Student: The target is a DUF1488 domain-containing protein from Burkholderia: MDAAELQPRVAPDGQSITFVLSSSGRNIDCRVAREVLEQHFWVQPDATETRILRAFADGRGRIVAMAERKMLSHGGERVVLTMDDFSNRR

The starting antibody Fv, numbered sequentially along each chain, is: VH: QITLKESGPTLVKPTQTLTLTCSFSGFSLNNVYVEVGWIRQPPGKALEWLALIDAQDDNLHTTSLKTRLTISKDTSKNQVVLTMTNMDPVDTATYYCARMKLSAEMADFSFDIWGQGTTVTVSS VL: ELVLTQPPSVSAAPGQKVTISCSGSSSNVGGSSISWYQQLPGTAPKLLIYDNSRRPSGIPDRFSGSKSGTSATLGITGLQTGDEADYYCGTWDSKNDVTVFGGGTELTVL

The two are predicted to dock like this:
Amino acid sequence: MDAAELQPRVAPDGQSITFVLSSSGRNIDCRVAREVLEQHFWVQPDATETRILRAFADGRGRIVAMAERKMLSHGGERVVLTMDDFSNRR
Amino acid sequence: QITLKESGPTLVKPTQTLTLTCSFSGFSLNNVYVEVGWIRQPPGKALEWLALIDAQDDNLHTTSLKTRLTISKDTSKNQVVLTMTNMDPVDTATYYCARMKLSAEMADFSFDIWGQGTTVTVSS
Amino acid sequence: ELVLTQPPSVSAAPGQKVTISCSGSSSNVGGSSISWYQQLPGTAPKLLIYDNSRRPSGIPDRFSGSKSGTSATLGITGLQTGDEADYYCGTWDSKNDVTVFGGGTELTVL
Repeated sequence: MDAAELQPRVAPDGQSITFVLSSSGRNIDCRVAREVLEQHFWVQPDATETRILRAFADGRGRIVAMAERKMLSHGGERVVLTMDDFSNRR
Repeated sequence: QITLKESGPTLVKPTQTLTLTCSFSGFSLNNVYVEVGWIRQPPGKALEWLALIDAQDDNLHTTSLKTRLTISKDTSKNQVVLTMTNMDPVDTATYYCARMKLSAEMADFSFDIWGQGTTVTVSS
Repeated sequence: ELVLTQPPSVSAAPGQKVTISCSGSSSNVGGSSISWYQQLPGTAPKLLIYDNSRRPSGIPDRFSGSKSGTSATLGITGLQTGDEADYYCGTWDSKNDVTVFGGGTELTVL
């Protein structure tokens, strides 16, 4: 997979960002709901793709850490991050 | 080879509107991972970011100059245009255009290629 | 709003090492990555370091960067007279949707 294929992408419907998590020599397909970026990462509801991608890049550390935790606890082949994953209720 | 070059008047009078054009080659603004921005530098002073435009025409502007700045693009000509109204002698500076690009490692956007700059003097 | 503070000047002899600090005024900007720019006298800025510590192609490894919290450091070893320049840190302020540059640091090689 070349470097361009590893870049985060806004899904065609505009409702999530897809990215790849490399773990233990495997590539795991991940996505984070757009609502998460809007609620927790300063994305306006009408933001362009570039602004959404910038917010993802700024929040990358937290988003990737959450994806890794969910991957390990659920053992799934894919990771989908939703608002519940970023709840303040712990 | 990727290049950007600024063009426009080198002398304007107070209250006039400044229009600067950034002509670029070697990349496209139809790419969501790329933006073009303007940065200025008054003589002997620090860099000051002014504005940024992305593939979908979203404009960002420095807060203090928001009402005076307009940034637009003409993708068919590979150009980005900055307009700044009501010029004042304090706006005398070298104006740079630069490309902002997200790195392939999902790292961050940075100004990776700069134009050589154009000096604009505001004087009566 | 985020402010990036740099020392106004630093100096060292050829062959020595120097560090330039870049301190943020707030930690609430989501930990955005720091970039560094070199501006040689009379020229446009050039990207020196991106994503806190990465070097673009063509930048020698005697230039290094690091970040801890809202504070970043540019390191230059084996100083050469050609390194005399102004150095700027930059970052994105995601709360306010603006790019911020530090005030710049003038490096003199004596």

All structures and binding outcomes discussed here are computed rather than measured.

What does heavy-chain Q56D/A107G do?

Tutor: It ranks worse than the start, which remains the parent sequence. Heavy-chain Q56 in CDR-H2 lies against target T48 and E49 and hydrogen-bonds to the E49 backbone, while the backbone of heavy-chain A107 in CDR-H3 bonds to target R60. The variant cannot be placed reliably, so its contacts are unknown and neither replacement can be singled out.

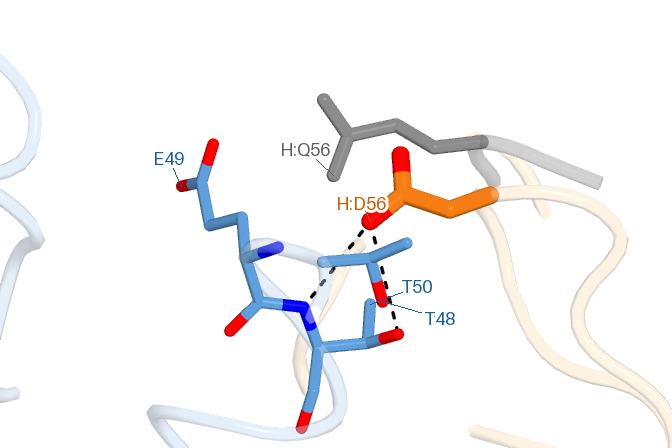
Heavy-chain Q56D beside target T48, E49 and T50, with the old side chain gray, the new one orange and target residues blue. Here and below, any dashes link polar atoms that lie close in one sampled model; the description keeps to bonds found in a majority of the models.

Student: What about light-chain S32I/W92N?

Tutor: Predicted binding is improved, and this becomes the parent sequence. In CDR-L3, light-chain W92 simply rests against target R54, whereas asparagine keeps that contact and adds a hydrogen bond, as its amide oxygen suits arginine. Light-chain position 32 in CDR-L1 only grazes target D58 with either residue. Nearby, light-chain S94 gains packing and a backbone hydrogen bond with target D58, though the heavy chain gives up some packing on target T48 and E49.

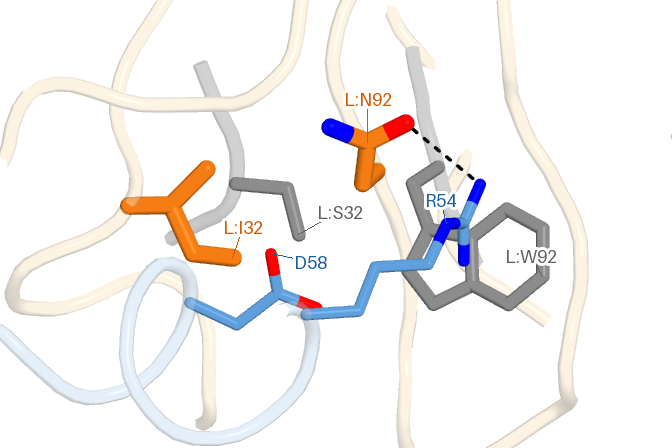
Light-chain S32I/W92N with target R54 and D58.

Student: How does heavy-chain M100D fare?

Tutor: It is predicted to stabilize the complex and is carried forward. The methionine in CDR-H3 hardly reaches target R54, while aspartate forms a salt bridge with it. Heavy-chain A104 also gains contact with target Q7. The likely reason for the improvement is that a negative charge complements the arginine in a way a nonpolar side chain cannot.

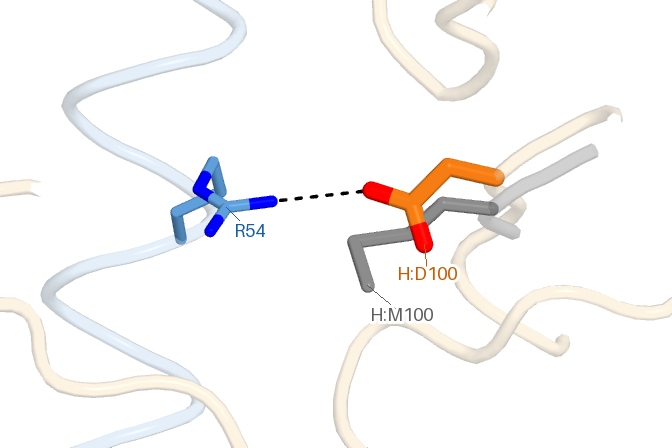
Heavy-chain M100D with target R54.

Student: And heavy-chain D100W/A107I?

Tutor: That design ranks far worse than the parent sequence. Tryptophan loses the salt bridge and scarcely meets target R54. Isoleucine packs against target P8 and R60, where alanine only brushes target A57 and R60. The lost charge pair plausibly outweighs this extra packing, although the two replacements are not separated.

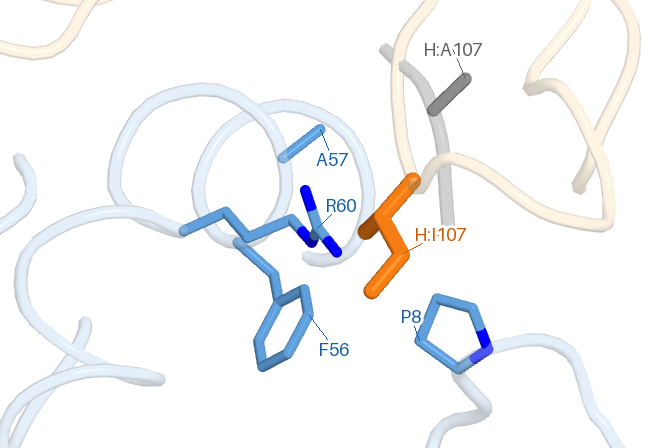
Heavy-chain A107I with target P8, F56, A57 and R60.

Student: What happens with heavy-chain I53V?

Tutor: Predicted binding is essentially unchanged, and the parent sequence stays. This CDR-H2 isoleucine is marginally in touch with target R51, and the shorter valine has no consistent target contact. There seems to be little to lose by trimming it.

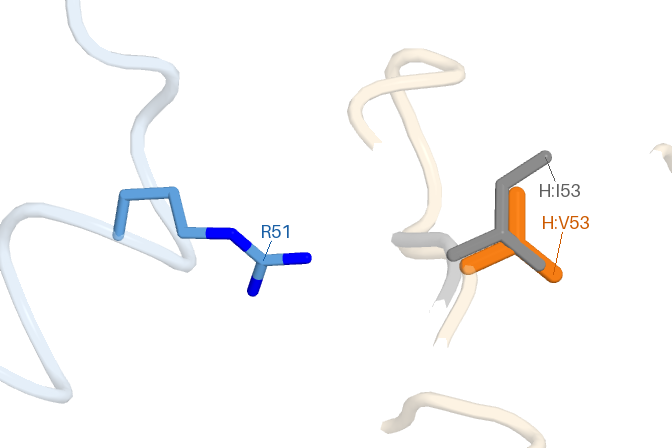
Heavy-chain I53V with target R51.

Student: And with heavy-chain Y33T?

Tutor: Predicted binding is greatly reduced. Heavy-chain Y33 in CDR-H1 packs against target Q7 and L53 and hydrogen-bonds to the backbone of target P8, linking a loop to a helix. No dependable binding arrangement emerges with threonine. It also has a hydroxyl, but is probably too short to span that gap or replace the ring's surface.

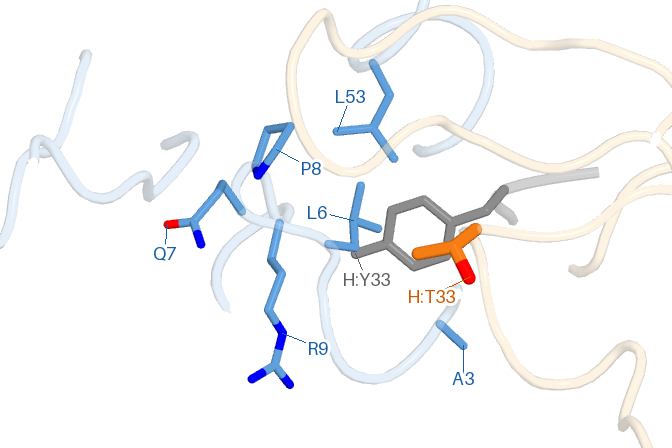
Heavy-chain Y33T with target residues including Q7, P8 and L53.

Student: What does restoring tryptophan through light-chain N92W do?

Tutor: It is predicted to destabilize the complex strongly. Tryptophan still lies against target R54, but the hydrogen bond disappears, and CDR-H2 loses some contact with target R51. Because light-chain I32 stays in place, this design isolates position 92: in the current parent sequence, asparagine matters in its own right, probably through its polar contact.

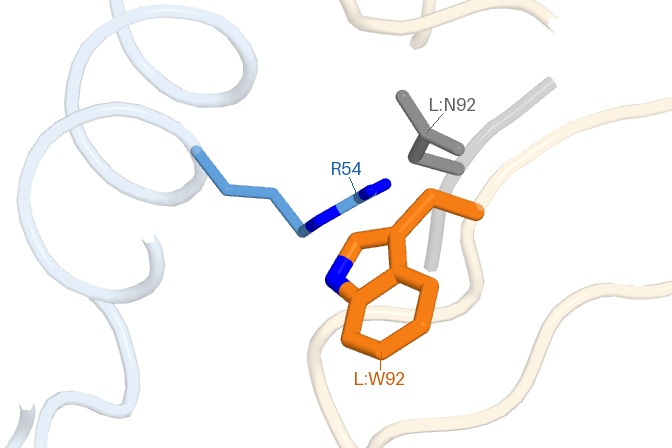
Light-chain N92W with target R54.

Student: How about heavy-chain D100Y/S103R?

Tutor: It ranks far worse. Tyrosine only skims target R54 and cannot form a salt bridge. Further along CDR-H3, serine's faint contact with target Q7 gives way to an arginine with no settled target partner. As with tryptophan at heavy-chain position 100, removing the acid is the likely cost, but a second replacement again prevents a firm assignment.

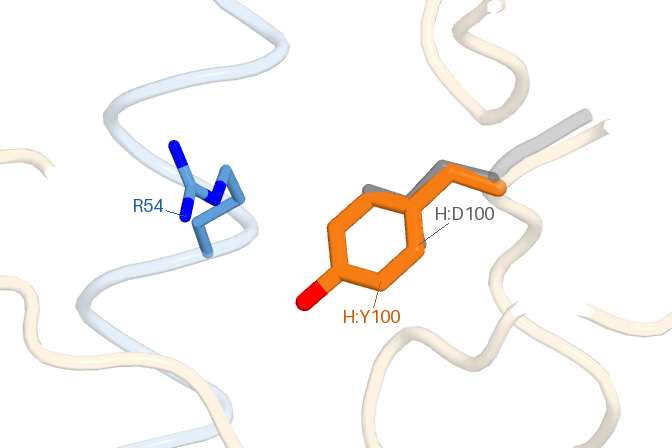
Heavy-chain D100Y with target R54.

Student: What comes of heavy-chain F109L with light-chain S94R?

Tutor: Predicted binding is sharply reduced. Heavy-chain F109 in CDR-H3 sits against target T50, L53 and R54, and leucine maintains none of this. Light-chain R94 trades serine's hydrogen bonds to target D58 for a salt bridge. The antibody also shifts on the target, and CDR-H2 loses contacts with target R51. A new charge pair is evidently not enough to offset the other changes.

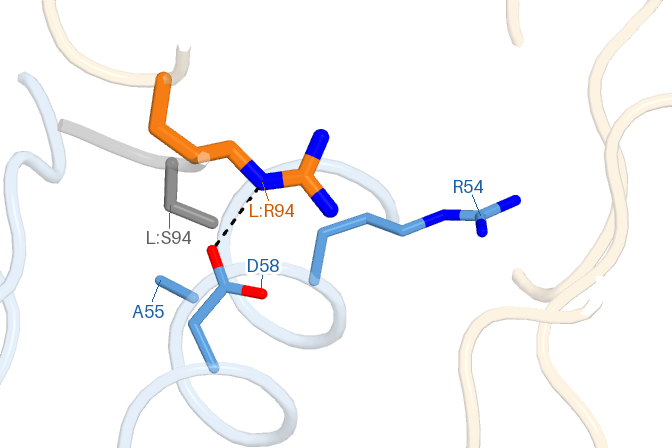
Light-chain S94R with target R54, A55 and D58.

Student: And heavy-chain D54S/L102K?

Tutor: This pair ranks far worse too. Heavy-chain D54 in CDR-H2 hydrogen-bonds to target T48 and forms a salt bridge with target R51, while heavy-chain L102 in CDR-H3 rests on target P8. The variant's placement is too uncertain to read contacts from. Removing an acid and adding a base could both be unfavorable near the target's arginines.

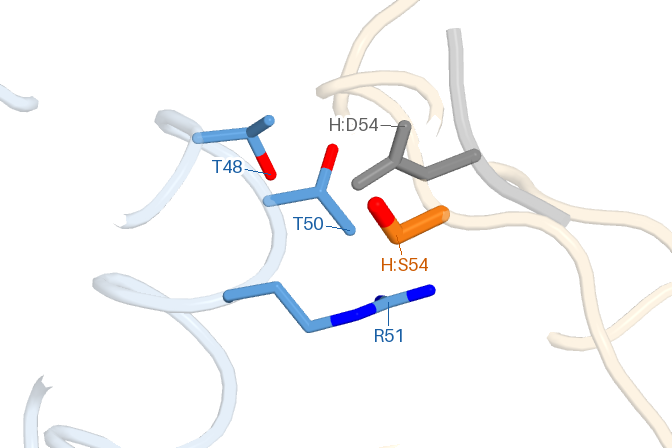
Heavy-chain D54S, overlaid on the parent's pose, with target T48, T50 and R51.

Student: What is the effect of heavy-chain A104I/F109W?

Tutor: It is predicted to destabilize the complex. In CDR-H3, isoleucine keeps alanine's contact with target A3 but loses target Q7. Tryptophan covers target T50, L53 and R54 as phenylalanine does, and heavy-chain M106 gains contact with target P8. Extra bulk may fit less comfortably, but the contacts do not clearly explain the result.

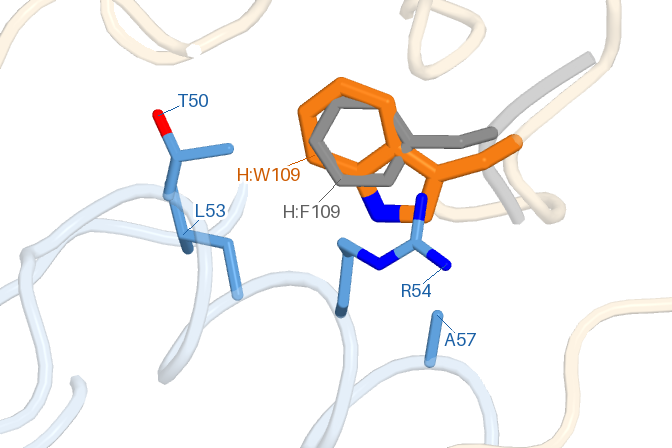
Heavy-chain F109W with target T50, L53, R54 and A57.

Student: What about heavy-chain F109Q alone?

Tutor: Predicted binding is much reduced. Glutamine makes no lasting target contact, so the ring's packing on target T50, L53 and R54 is gone. Heavy-chain L102 moves from target P8 to L53 and R54, and CDR-H2 loses some contact with target R51. Together with the leucine and tryptophan designs, this suggests that the helix surface suits an aromatic ring of phenylalanine's size.

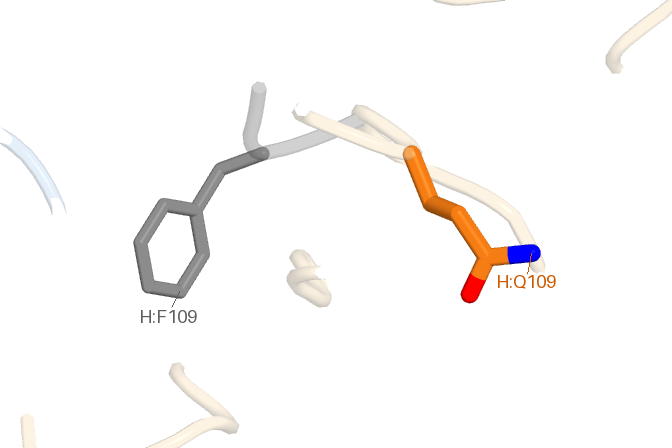
Heavy-chain F109Q, with the parent overlaid on the new pose and no target residue near enough to draw.

Student: How does heavy-chain Q56D/M106F compare?

Tutor: It ranks worse than the parent sequence. Aspartate keeps contact with target T48 and E49 and adds hydrogen bonds to target T50, but heavy-chain V32 and D54 lose theirs to target T50 and T48, respectively. In CDR-H3, phenylalanine gives up methionine's packing on target F19 and R60, along with the backbone bond to R60. Either replacement could be responsible.

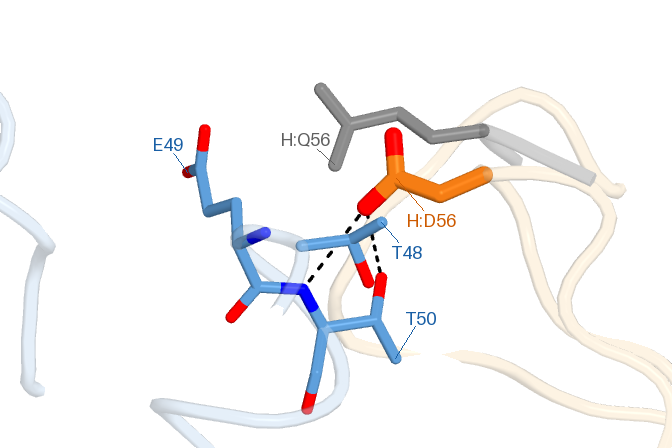
Heavy-chain Q56D with target T48, E49 and T50.

Student: And heavy-chain Q56T by itself?

Tutor: That replacement is predicted to destabilize the complex severely. Threonine makes only glancing contact with target T48 and loses the hydrogen bond to the target E49 backbone. Heavy-chain D58 also loses its backbone bond to target R51, and new backbone bonds from CDR-H3 to target Q7 do not compensate. A short, branched side chain appears to be a poor substitute for glutamine's reach.

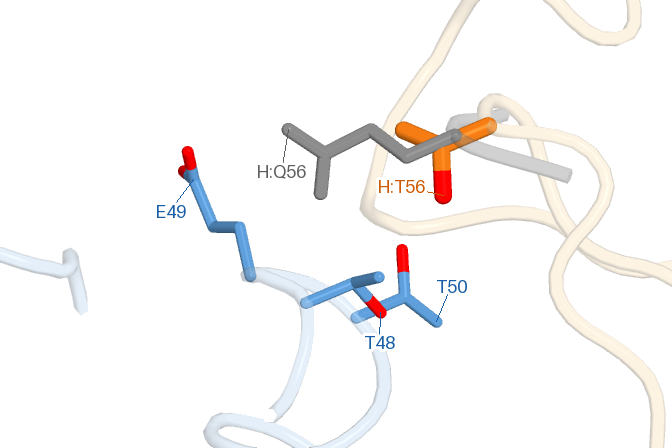
Heavy-chain Q56T with target T48, E49 and T50.

Student: What does heavy-chain Q56W/D58Q give?

Tutor: A design that ranks far worse. In the parent sequence, heavy-chain Q56 engages target T48 and E49, and heavy-chain D58 forms a salt bridge with target R51. There is no trustworthy model of the variant complex, so I can only infer that a bulky ring, a missing charge or both disturb CDR-H2's fit.

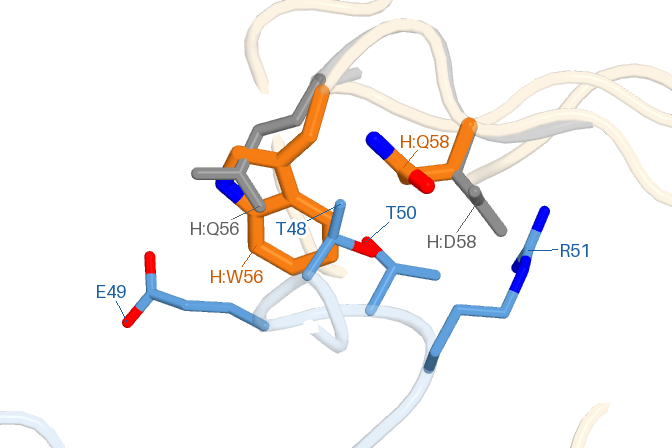
Heavy-chain Q56W/D58Q, overlaid on the parent's pose, with target T48, E49, T50 and R51.

Student: What about heavy-chain A104N with light-chain N92Y?

Tutor: Predicted binding is greatly reduced. Heavy-chain N104 touches target A3 but no longer Q7. Light-chain Y92 lies against target R54 without hydrogen-bonding to it, and light-chain S94 loses its backbone bond to target D58. This echoes tryptophan at light-chain position 92, suggesting that a ring cannot replace the small amide, though the heavy-chain replacement may contribute.

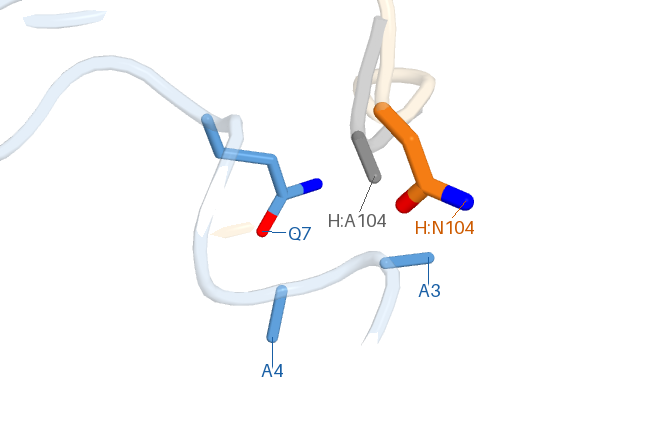
Heavy-chain A104N with target A3, A4 and Q7.

Student: And heavy-chain A104S with light-chain G31E?

Tutor: It ranks about the same, so the parent sequence is retained. Serine exchanges alanine's packing on target A3 and Q7 for faint contact with target L6 and Q7. The CDR-L1 glutamate merely brushes target D58 and R62, much as glycine brushes D58. Both replacements seem tolerated, unless their effects cancel.

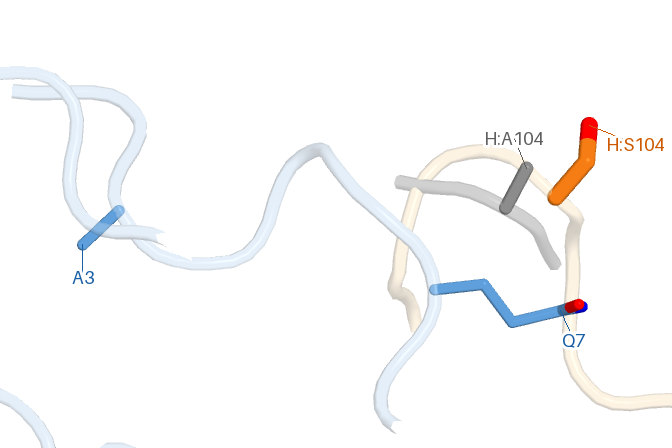
Heavy-chain A104S with target A3 and Q7.

Student: How does heavy-chain Q56E/D108Q fare?

Tutor: Predicted binding is improved, and both replacements enter the parent sequence. Glutamate has glutamine's length and preserves its packing on target T48 and its bond to the target E49 backbone. In CDR-H3, heavy-chain D108 touches target A57 but sits close to the similarly charged target D58. Neutral glutamine only grazes A57 and removes that pairing. Relief of repulsion is a plausible explanation, but neither replacement is examined alone.

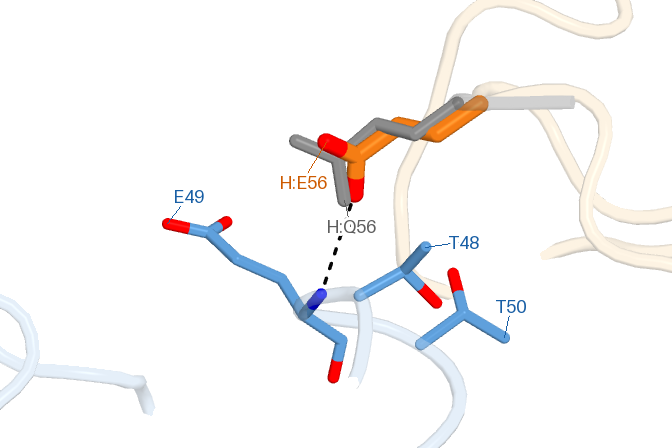
Heavy-chain Q56E with target T48, E49 and T50.

Student: Which design is best overall?

Tutor: The one carrying heavy-chain Q56E/M100D/D108Q and light-chain S32I/W92N. It ranks far better than the start, and its interface is predicted with confidence. Its sequence is: VH: QITLKESGPTLVKPTQTLTLTCSFSGFSLNNVYVEVGWIRQPPGKALEWLALIDAEDDNLHTTSLKTRLTISKDTSKNQVVLTMTNMDPVDTATYYCARDKLSAEMAQFSFDIWGQGTTVTVSS VL: ELVLTQPPSVSAAPGQKVTISCSGSSSNVGGISISWYQQLPGTAPKLLIYDNSRRPSGIPDRFSGSKSGTSATLGITGLQTGDEADYYCGTNDSKNDVTVFGGGTELTVL

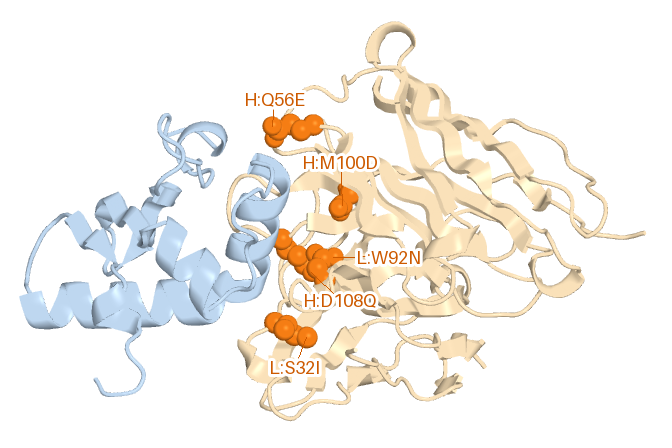
The final complex, with the target pale blue, the antibody pale orange and side chains that differ from the start as orange spheres.

Student: What does this target want from a binder?

Tutor: The predictions favor acidic and small polar partners for its arginines. Heavy-chain E35, D54 and D58 pair with target R51, heavy-chain E35 and D100 with target R54, and light-chain D51 with target R60. Light-chain N92 hydrogen-bonds to target R54, and light-chain S94 to target D58. Of these, heavy-chain D100 and light-chain N92 have the clearest support, because single replacements isolate them.

They also favor aromatic packing in particular places: tyrosine at heavy-chain 33, between target Q7, P8 and L53, and phenylalanine at heavy-chain 109, against target T50, L53 and R54. Heavy-chain 56 does best with the length of glutamine or glutamate, and a neutral residue may be preferable at heavy-chain 108, near target D58.

The predictions argue against swapping those rings for smaller side chains, shortening heavy-chain 56, removing the acids that face target R51 and R54, or putting bulky aromatics at heavy-chain 100 or light-chain 92. In these designs, contacts gained elsewhere do not make up for such losses.